The target is an F420-non-reducing hydrogenase iron-sulfur subunit D domain-containing protein, possibly just one domain of it.

Target sequence: MYEPKIIGYLCTYCSYPGADLAGTSRIKYPPNVNIIRVLCSGRVSPELILRTFREGADGVLVGGCHFGDCHFINGNHRTAKRIPILKKILEYAGIEPQRLRLEWISASEGERFAEVVKEFTETIQGLPPIREVLR

Starting minibinder, 68 residues: DEEEEEIEELVERLAETEDDEEAEELLEKLFEIGKSEKLKRYVLVKVSKHVLGINDPVFIEFLEEIAQ

Predicted starting complex, target first:
């Protein structure tokens, strides 16, 4: 079973602190997730996600604030619309849509963050490495 | 072309809607039309540019190369 390359774009106000809580609580999750902090999930554009896959990521996780908690008012609503459409575009082009995952994770949800990462890693491990899709 | 006009109308509505159920229905219609080999590329490009705001041609070319 290969070691997937997973990039996590996590909102600085919610999902990133949730990931930090999982680490400080010593909750085990796969170490293969490279976390990149973003100001808001709404800043994770479709072009950024496509670039991430093009550069060799096997999976992309986007972590945002729950509705009503977004510090930039509508960033999570934009993401909620755009991600499902982008997943369909990926599938249509030939990239498995399961490689892209959006989750709403609060700062207090360290256990949920760890569970999401574990599930996502298992999902990606069931798929071929992205380099075989991009050839 | 009648089919291309239909695609453009659906894309415009998809870009404008804030209703998740309507967006899903419009997207399903678009990709049903795009099952045609003739229209596959047209649907891919129109949704990518006008709904997702993918304007850098590098990423349109990336998607097209995979879709071939």

The site is mostly helical. Target residues P46, L50, I85, L86, I89, Y92, A93, I95 and L134 provide a largely nonpolar surface, accompanied by charged E47, R51, R54 and K81. All structures and binding effects described here are a model's predictions, not experimental results. Each mutant is built from and compared with the current lead, initially the starting design.

## Mutant 1

Q: What happens when the binder's fourth helix takes F to Y at position 59, L to H at 63 and I to F at 66?

A: The predicted effect is strongly negative. H63 meets target L50 and I89 as leucine did, plausibly placing a polar ring in unsuitable nonpolar surroundings. F66 loses target G94, while Y59 keeps the old contacts.

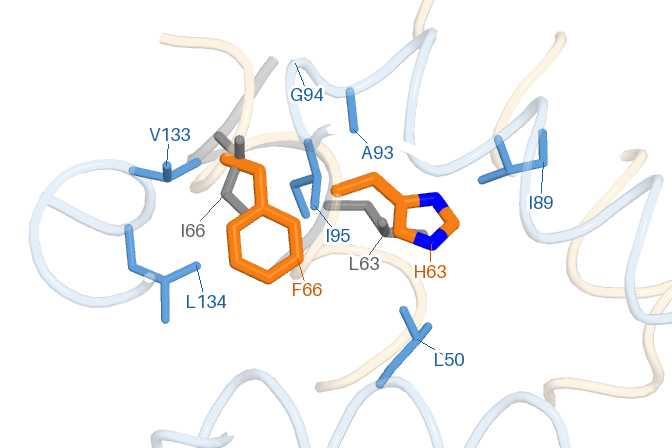
I to F at position 66 and L to H at 63, old side chains gray and new orange, with target L50, I89 and I95 in blue. In every panel, a dashed line is a polar contact in that particular model; only those that persist from model to model count as bonds in the text.

## Mutant 2

Q: What about V to L at position 47 and L to Q at 52, in the third helix?

A: Binding is far less likely, by the model. Binder position 47 still touches target I89. L52 lay against target P46, R82, I85, L86 and I89, but polar glutamine retains only P46, suggesting a lost hydrophobic anchor.

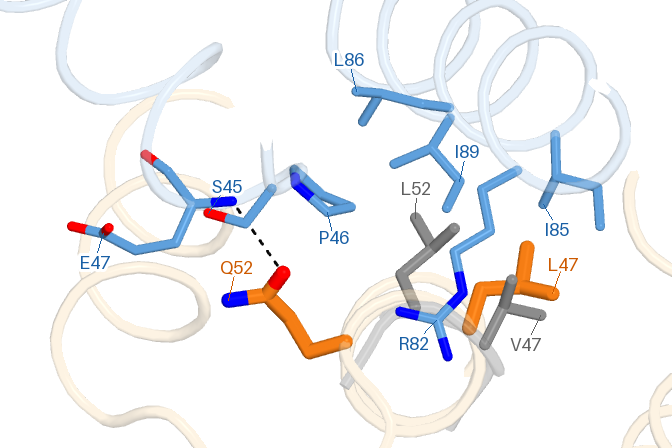
L to Q at position 52 and V to L at 47, with target P46, I85, L86 and I89.

## Mutant 3

Q: How do V to Y at position 47, L to M at 52 and F to Y at 59 fare?

A: Their predicted effect is negative. Y47 adds a hydrogen bond to the backbone of target I85, and Y59 keeps its partners. Flexible M52 loses target P46 and R82, which may outweigh that gain.

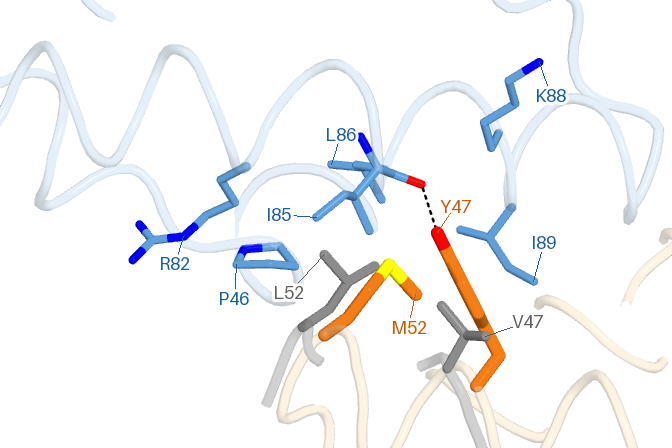
L to M at position 52 and V to Y at 47, with target P46, R82 and I85.

## Mutant 4

Q: What follows from T to D at position 17, F to L at 62 and I to M at 66?

A: This mutant is less likely to bind, by the model. Loop residue D17 preserves the backbone hydrogen bond to target K81. The smaller L62 keeps target R54 but no longer reaches I95 or L134, and M66 loses target G94, probably loosening the fourth helix's fit.

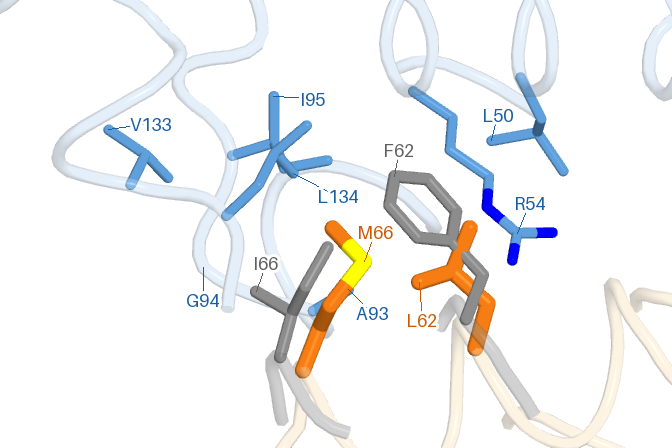
I to M at position 66 and F to L at 62, with target R54, I95 and L134.

## Mutant 5

Q: What do K to A at position 40, L to R at 63 and I to Q at 66 do?

A: They have a large negative predicted effect. A40 only grazes target Y92, R63 leaves target L50 and I89, and Q66 finds no lasting partner. Charged and polar replacements seem poorly matched to this greasy surface.

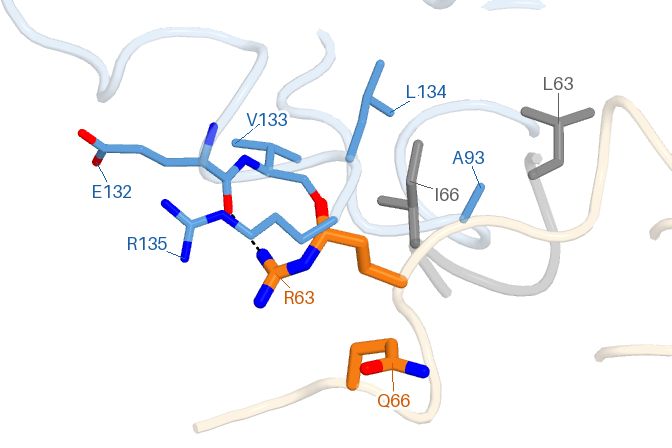
L to R at position 63 and I to Q at 66 near target A93 and L134, with the old binder overlaid on the new pose.

## Mutant 6

Q: And L to V at position 44 with F to Y at 62?

A: The predicted effect is negative. In the third helix, V44 keeps target Y92 but loses I89. Y62 gives up target R54 and I95 and only brushes L134, perhaps because its added hydroxyl fits badly.

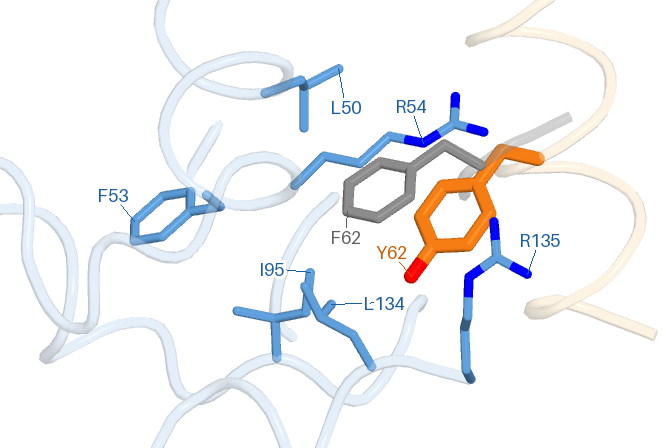
F to Y at position 62, with target R54, I95 and L134.

## Mutant 7

Q: How does the binder respond to K to L at position 40 and F to L at 62?

A: By the model, it becomes less likely to bind. L40 still rests on target Y92 but lacks the backbone hydrogen bond, as does binder G34. L62 makes no consistent contact. Losses at either location could be responsible.

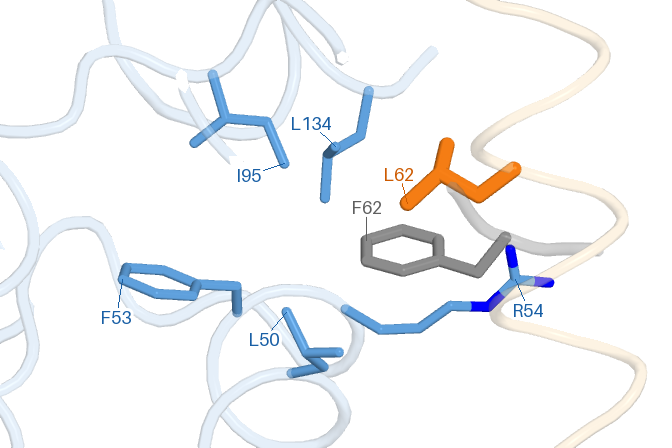
F to L at position 62, with target F53, R54, I95 and L134.

## Mutant 8

Q: What comes of V to R at position 58 and F to M at 62?

A: The predicted effect is about neutral, so the current lead stays. Where valine touched target R54, R58 brings a like charge close. M62 loses target I95 but retains R54 and L134, suggesting that this long nonpolar chain can partly replace the ring.

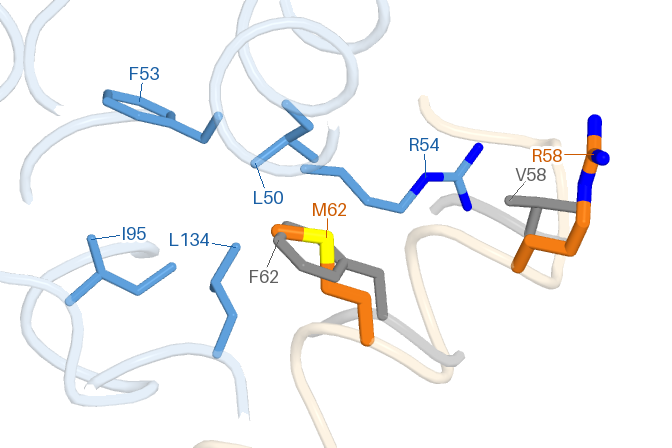
F to M at position 62 and V to R at 58, with target R54, I95 and L134.

## Mutant 9

Q: What about I to V at position 54 and N to R at 55, in the loop before the fourth helix?

A: The predicted effect is positive, and this becomes the current lead. V54 sits more lightly on target P46, E47 and L50, while R55 keeps the backbone hydrogen bond to target E47. Positive charge near that glutamate may help, but the contacts do not clearly explain the gain.

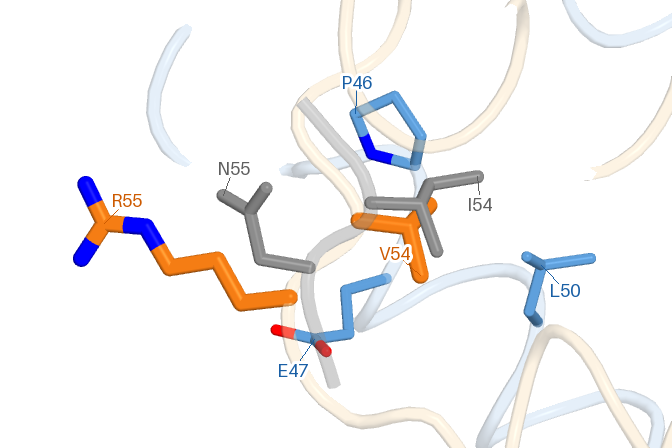
I to V at position 54 and N to R at 55, with target P46, E47 and L50.

## Mutant 10

Q: What happens with F to M at position 62 and I to V at 66?

A: Binding becomes much less likely, by the model. M62 loses target F53, I95 and L134 while gaining L50, and V66 loses target G94. Trimming neighboring side chains together may leave this patch underfilled.

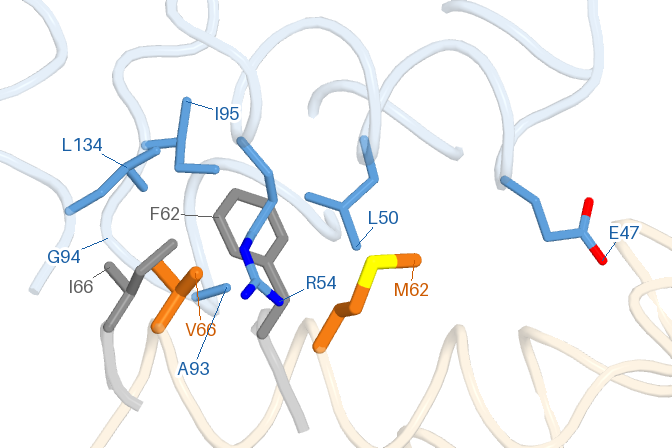
F to M at position 62 and I to V at 66, with target L50, G94, I95 and L134.

## Mutant 11

Q: How do L to P at position 44 and L to K at 52 fare?

A: The predicted effect is strongly negative. Both leucines touched target I89, but the mutant cannot be placed reliably, so its contacts are unknown. Proline may disrupt the third helix, and lysine would bring charge to a mostly nonpolar patch.

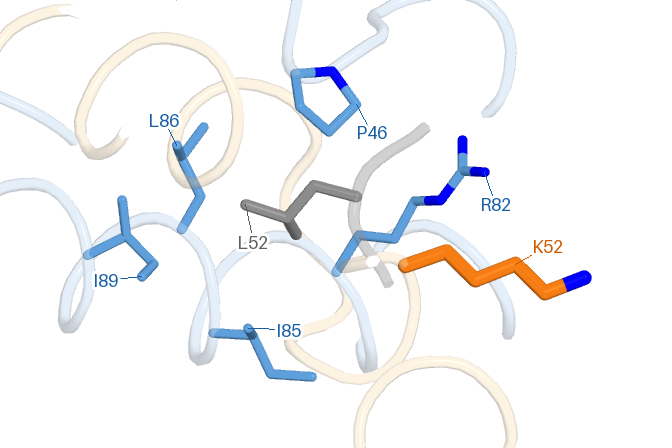
L to K at position 52, overlaid on the earlier design's pose, with target P46, I85, L86 and I89.

## Mutant 12

Q: What follows from D to I at position 56 and F to I at 62?

A: By the model, this mutant is far less likely to bind. I56 loses the loop aspartate's backbone hydrogen bond to target E47. I62 shifts to target L50 and R51, abandoning the ring's partners, perhaps because it lacks the reach.

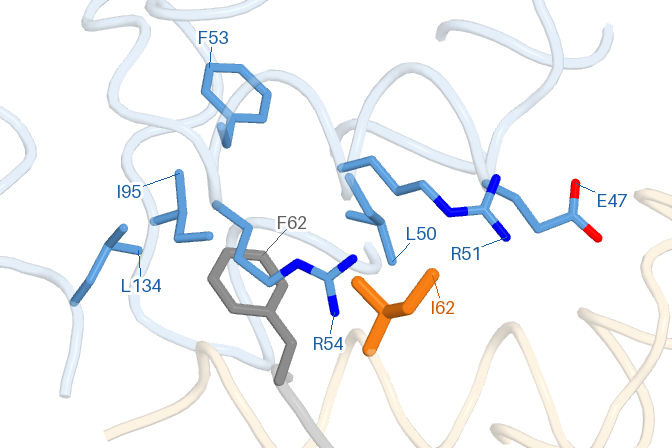
F to I at position 62, with target L50, R51, I95 and L134.

## Mutant 13

Q: What do L to F at position 44, F to L at 59 and L to P at 63 do?

A: Together their predicted effect is negative. F44 adds target A93, but L59 loses target E47 and L50. P63 also leaves target L50, and proline may distort the fourth helix.

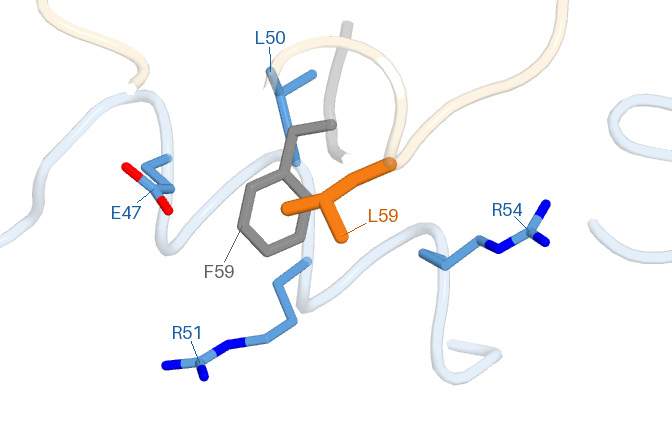
F to L at position 59, with target E47, L50, R51 and R54.

## Mutant 14

Q: And L to I at position 44, V to E at 58 and F to L at 59?

A: This mutant is more likely to bind, by the model, and becomes the current lead. E58 forms a salt bridge with target R54, which valine only grazed, and binder D56 gains one with target R51. I44 trades target I89 for A93, while L59 keeps phenylalanine's partners. Charge pairing is a plausible cause, though no mutation is isolated.

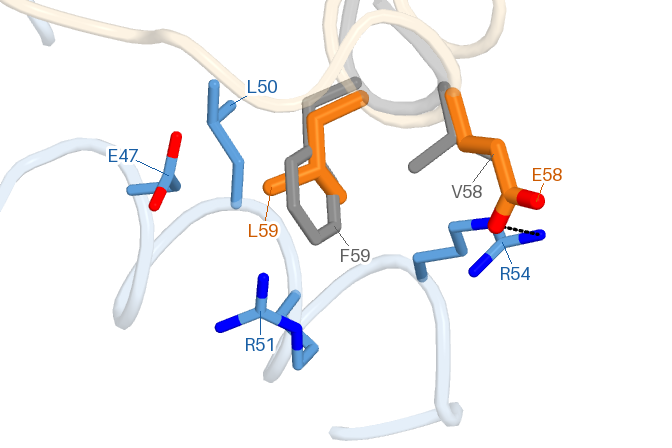
F to L at position 59 and V to E at 58, with target E47, L50, R51 and R54.

## Mutant 15

Q: What comes of G to W at position 34 and L to F at 63?

A: A strongly negative predicted effect results. W34 leans on target Y92 but loses the loop glycine's backbone hydrogen bond. F63 adds target I89 and A93, yet binder L59 loses target L50, and binder F62 loses target F53 and I95. Extra bulk may displace these neighbors.

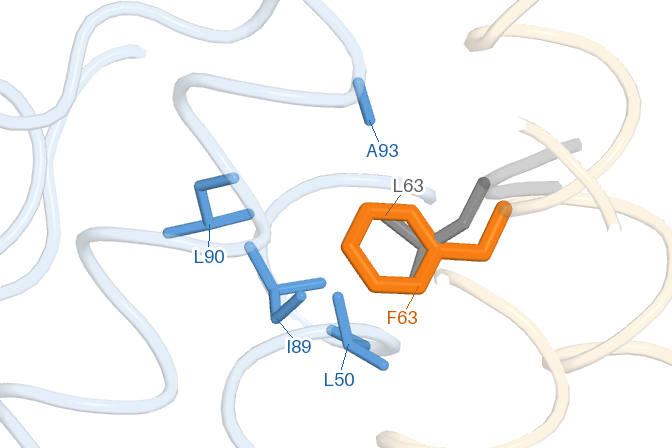
L to F at position 63, with target L50, I89 and A93.

## Mutant 16

Q: What about L to M at position 30 and S to T at 36?

A: Predicted binding is essentially unchanged, and neither is kept. In the second helix, M30 skims target Y92 as leucine did, and loop position 36 remains without a stable partner. Both seem peripheral.

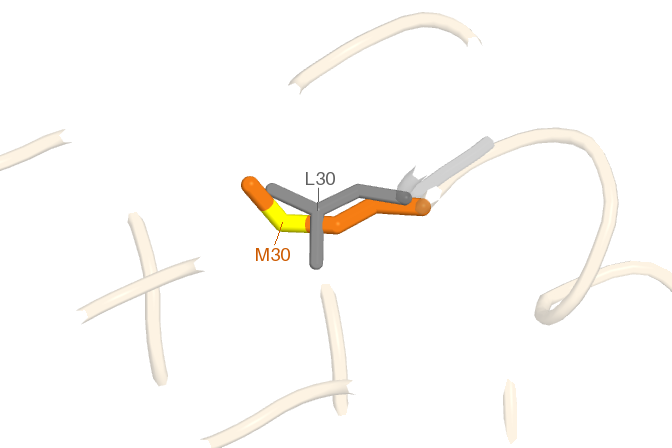
L to M at position 30, with no target residue near enough to draw.

## Mutant 17

Q: How do A to N at position 23, V to T at 45 and F to M at 62 fare?

A: The predicted effect is roughly neutral, leaving the current lead in place. N23 newly brushes target K81 and I85, while T45 stays off the interface. M62 exchanges target F53 and I95 for L50 but keeps R54 and L134, which may suffice.

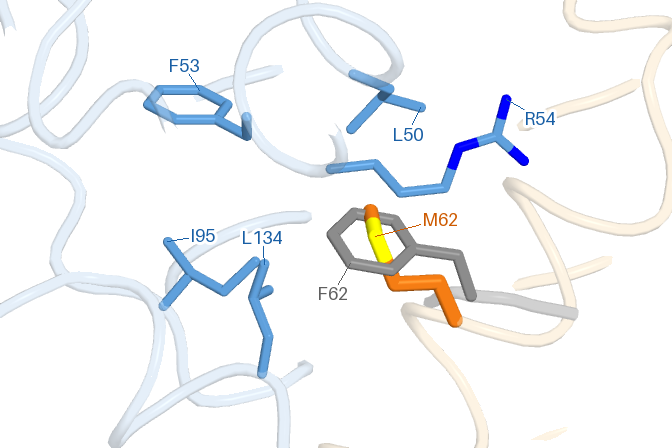
F to M at position 62, with target L50, R54 and L134.

## Mutant 18

Q: What happens with E to D at position 18 and I to V at 66?

A: Binding is about as likely as before, by the model, so neither carries forward. D18 turns a glancing loop contact with target K81 into a salt bridge, while the shorter V66 loses target L134. These changes may cancel, or both may be minor.

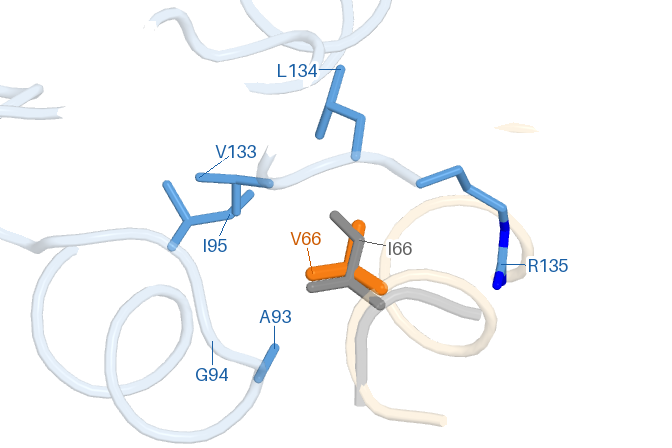
I to V at position 66, with target G94, I95 and L134.

## Mutant 19

Q: What follows from A to N at position 23, L to G at 39 and E to R at 65?

A: The predicted effect is negative. N23 now grazes target K81 and I85, R65 grazes target R135, and position 39 still skims target Y92. Such faint contacts explain little, though glycine may destabilize the third helix and the arginines may repel.

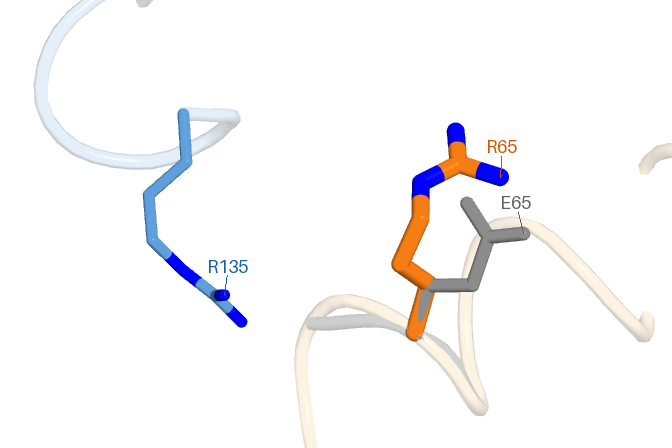
E to R at position 65, with target R135.

## What the predictions favor

The best design is mutant 14, which is far more likely to bind than the start, by the model, and has a confidently predicted interface. It carries L to I at position 44, I to V at 54, N to R at 55, V to E at 58 and F to L at 59.

Final sequence: DEEEEEIEELVERLAETEDDEEAEELLEKLFEIGKSEKLKRYVIVKVSKHVLGVRDPELIEFLEEIAQ

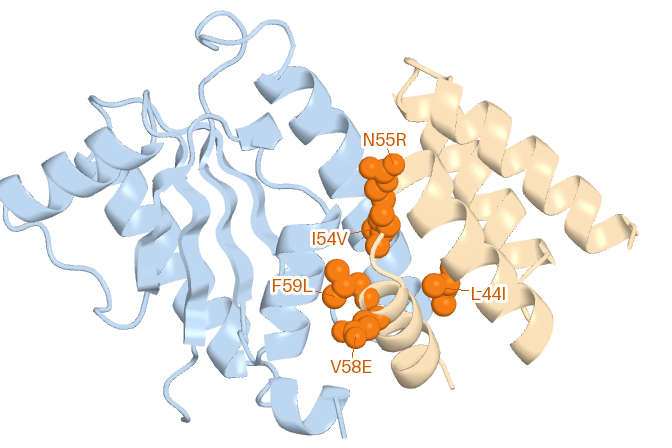
The final complex, with the target pale blue, the binder pale orange and side chains that differ from the start as orange spheres.

Because mutations always come in groups, preferences at single positions are inferences. The predictions favor a broad nonpolar face, with binder L27, F31, I44, V47 and V51 covering target I85, I89 and Y92. They favor leucine at binder position 52 against target P46, I85 and L86, and at 63 against target L50, beside binder L59. Binder F62 and I66 cover target I95 and L134. Methionine at 62 and valine at 66 are tolerated in separate mutants but fare badly together.

Around this face, the predictions favor binder D56 and E58 opposite target R51 and R54. They also favor hydrogen bonds from binder G34 and K40 to target Y92, and from the backbone of binder R55 and D56 to target E47. They argue against polar or charged residues at binder positions 52, 63 and 66, leucine, isoleucine or tyrosine at 62, added bulk at 34 and 63, and new prolines or glycines within the helices.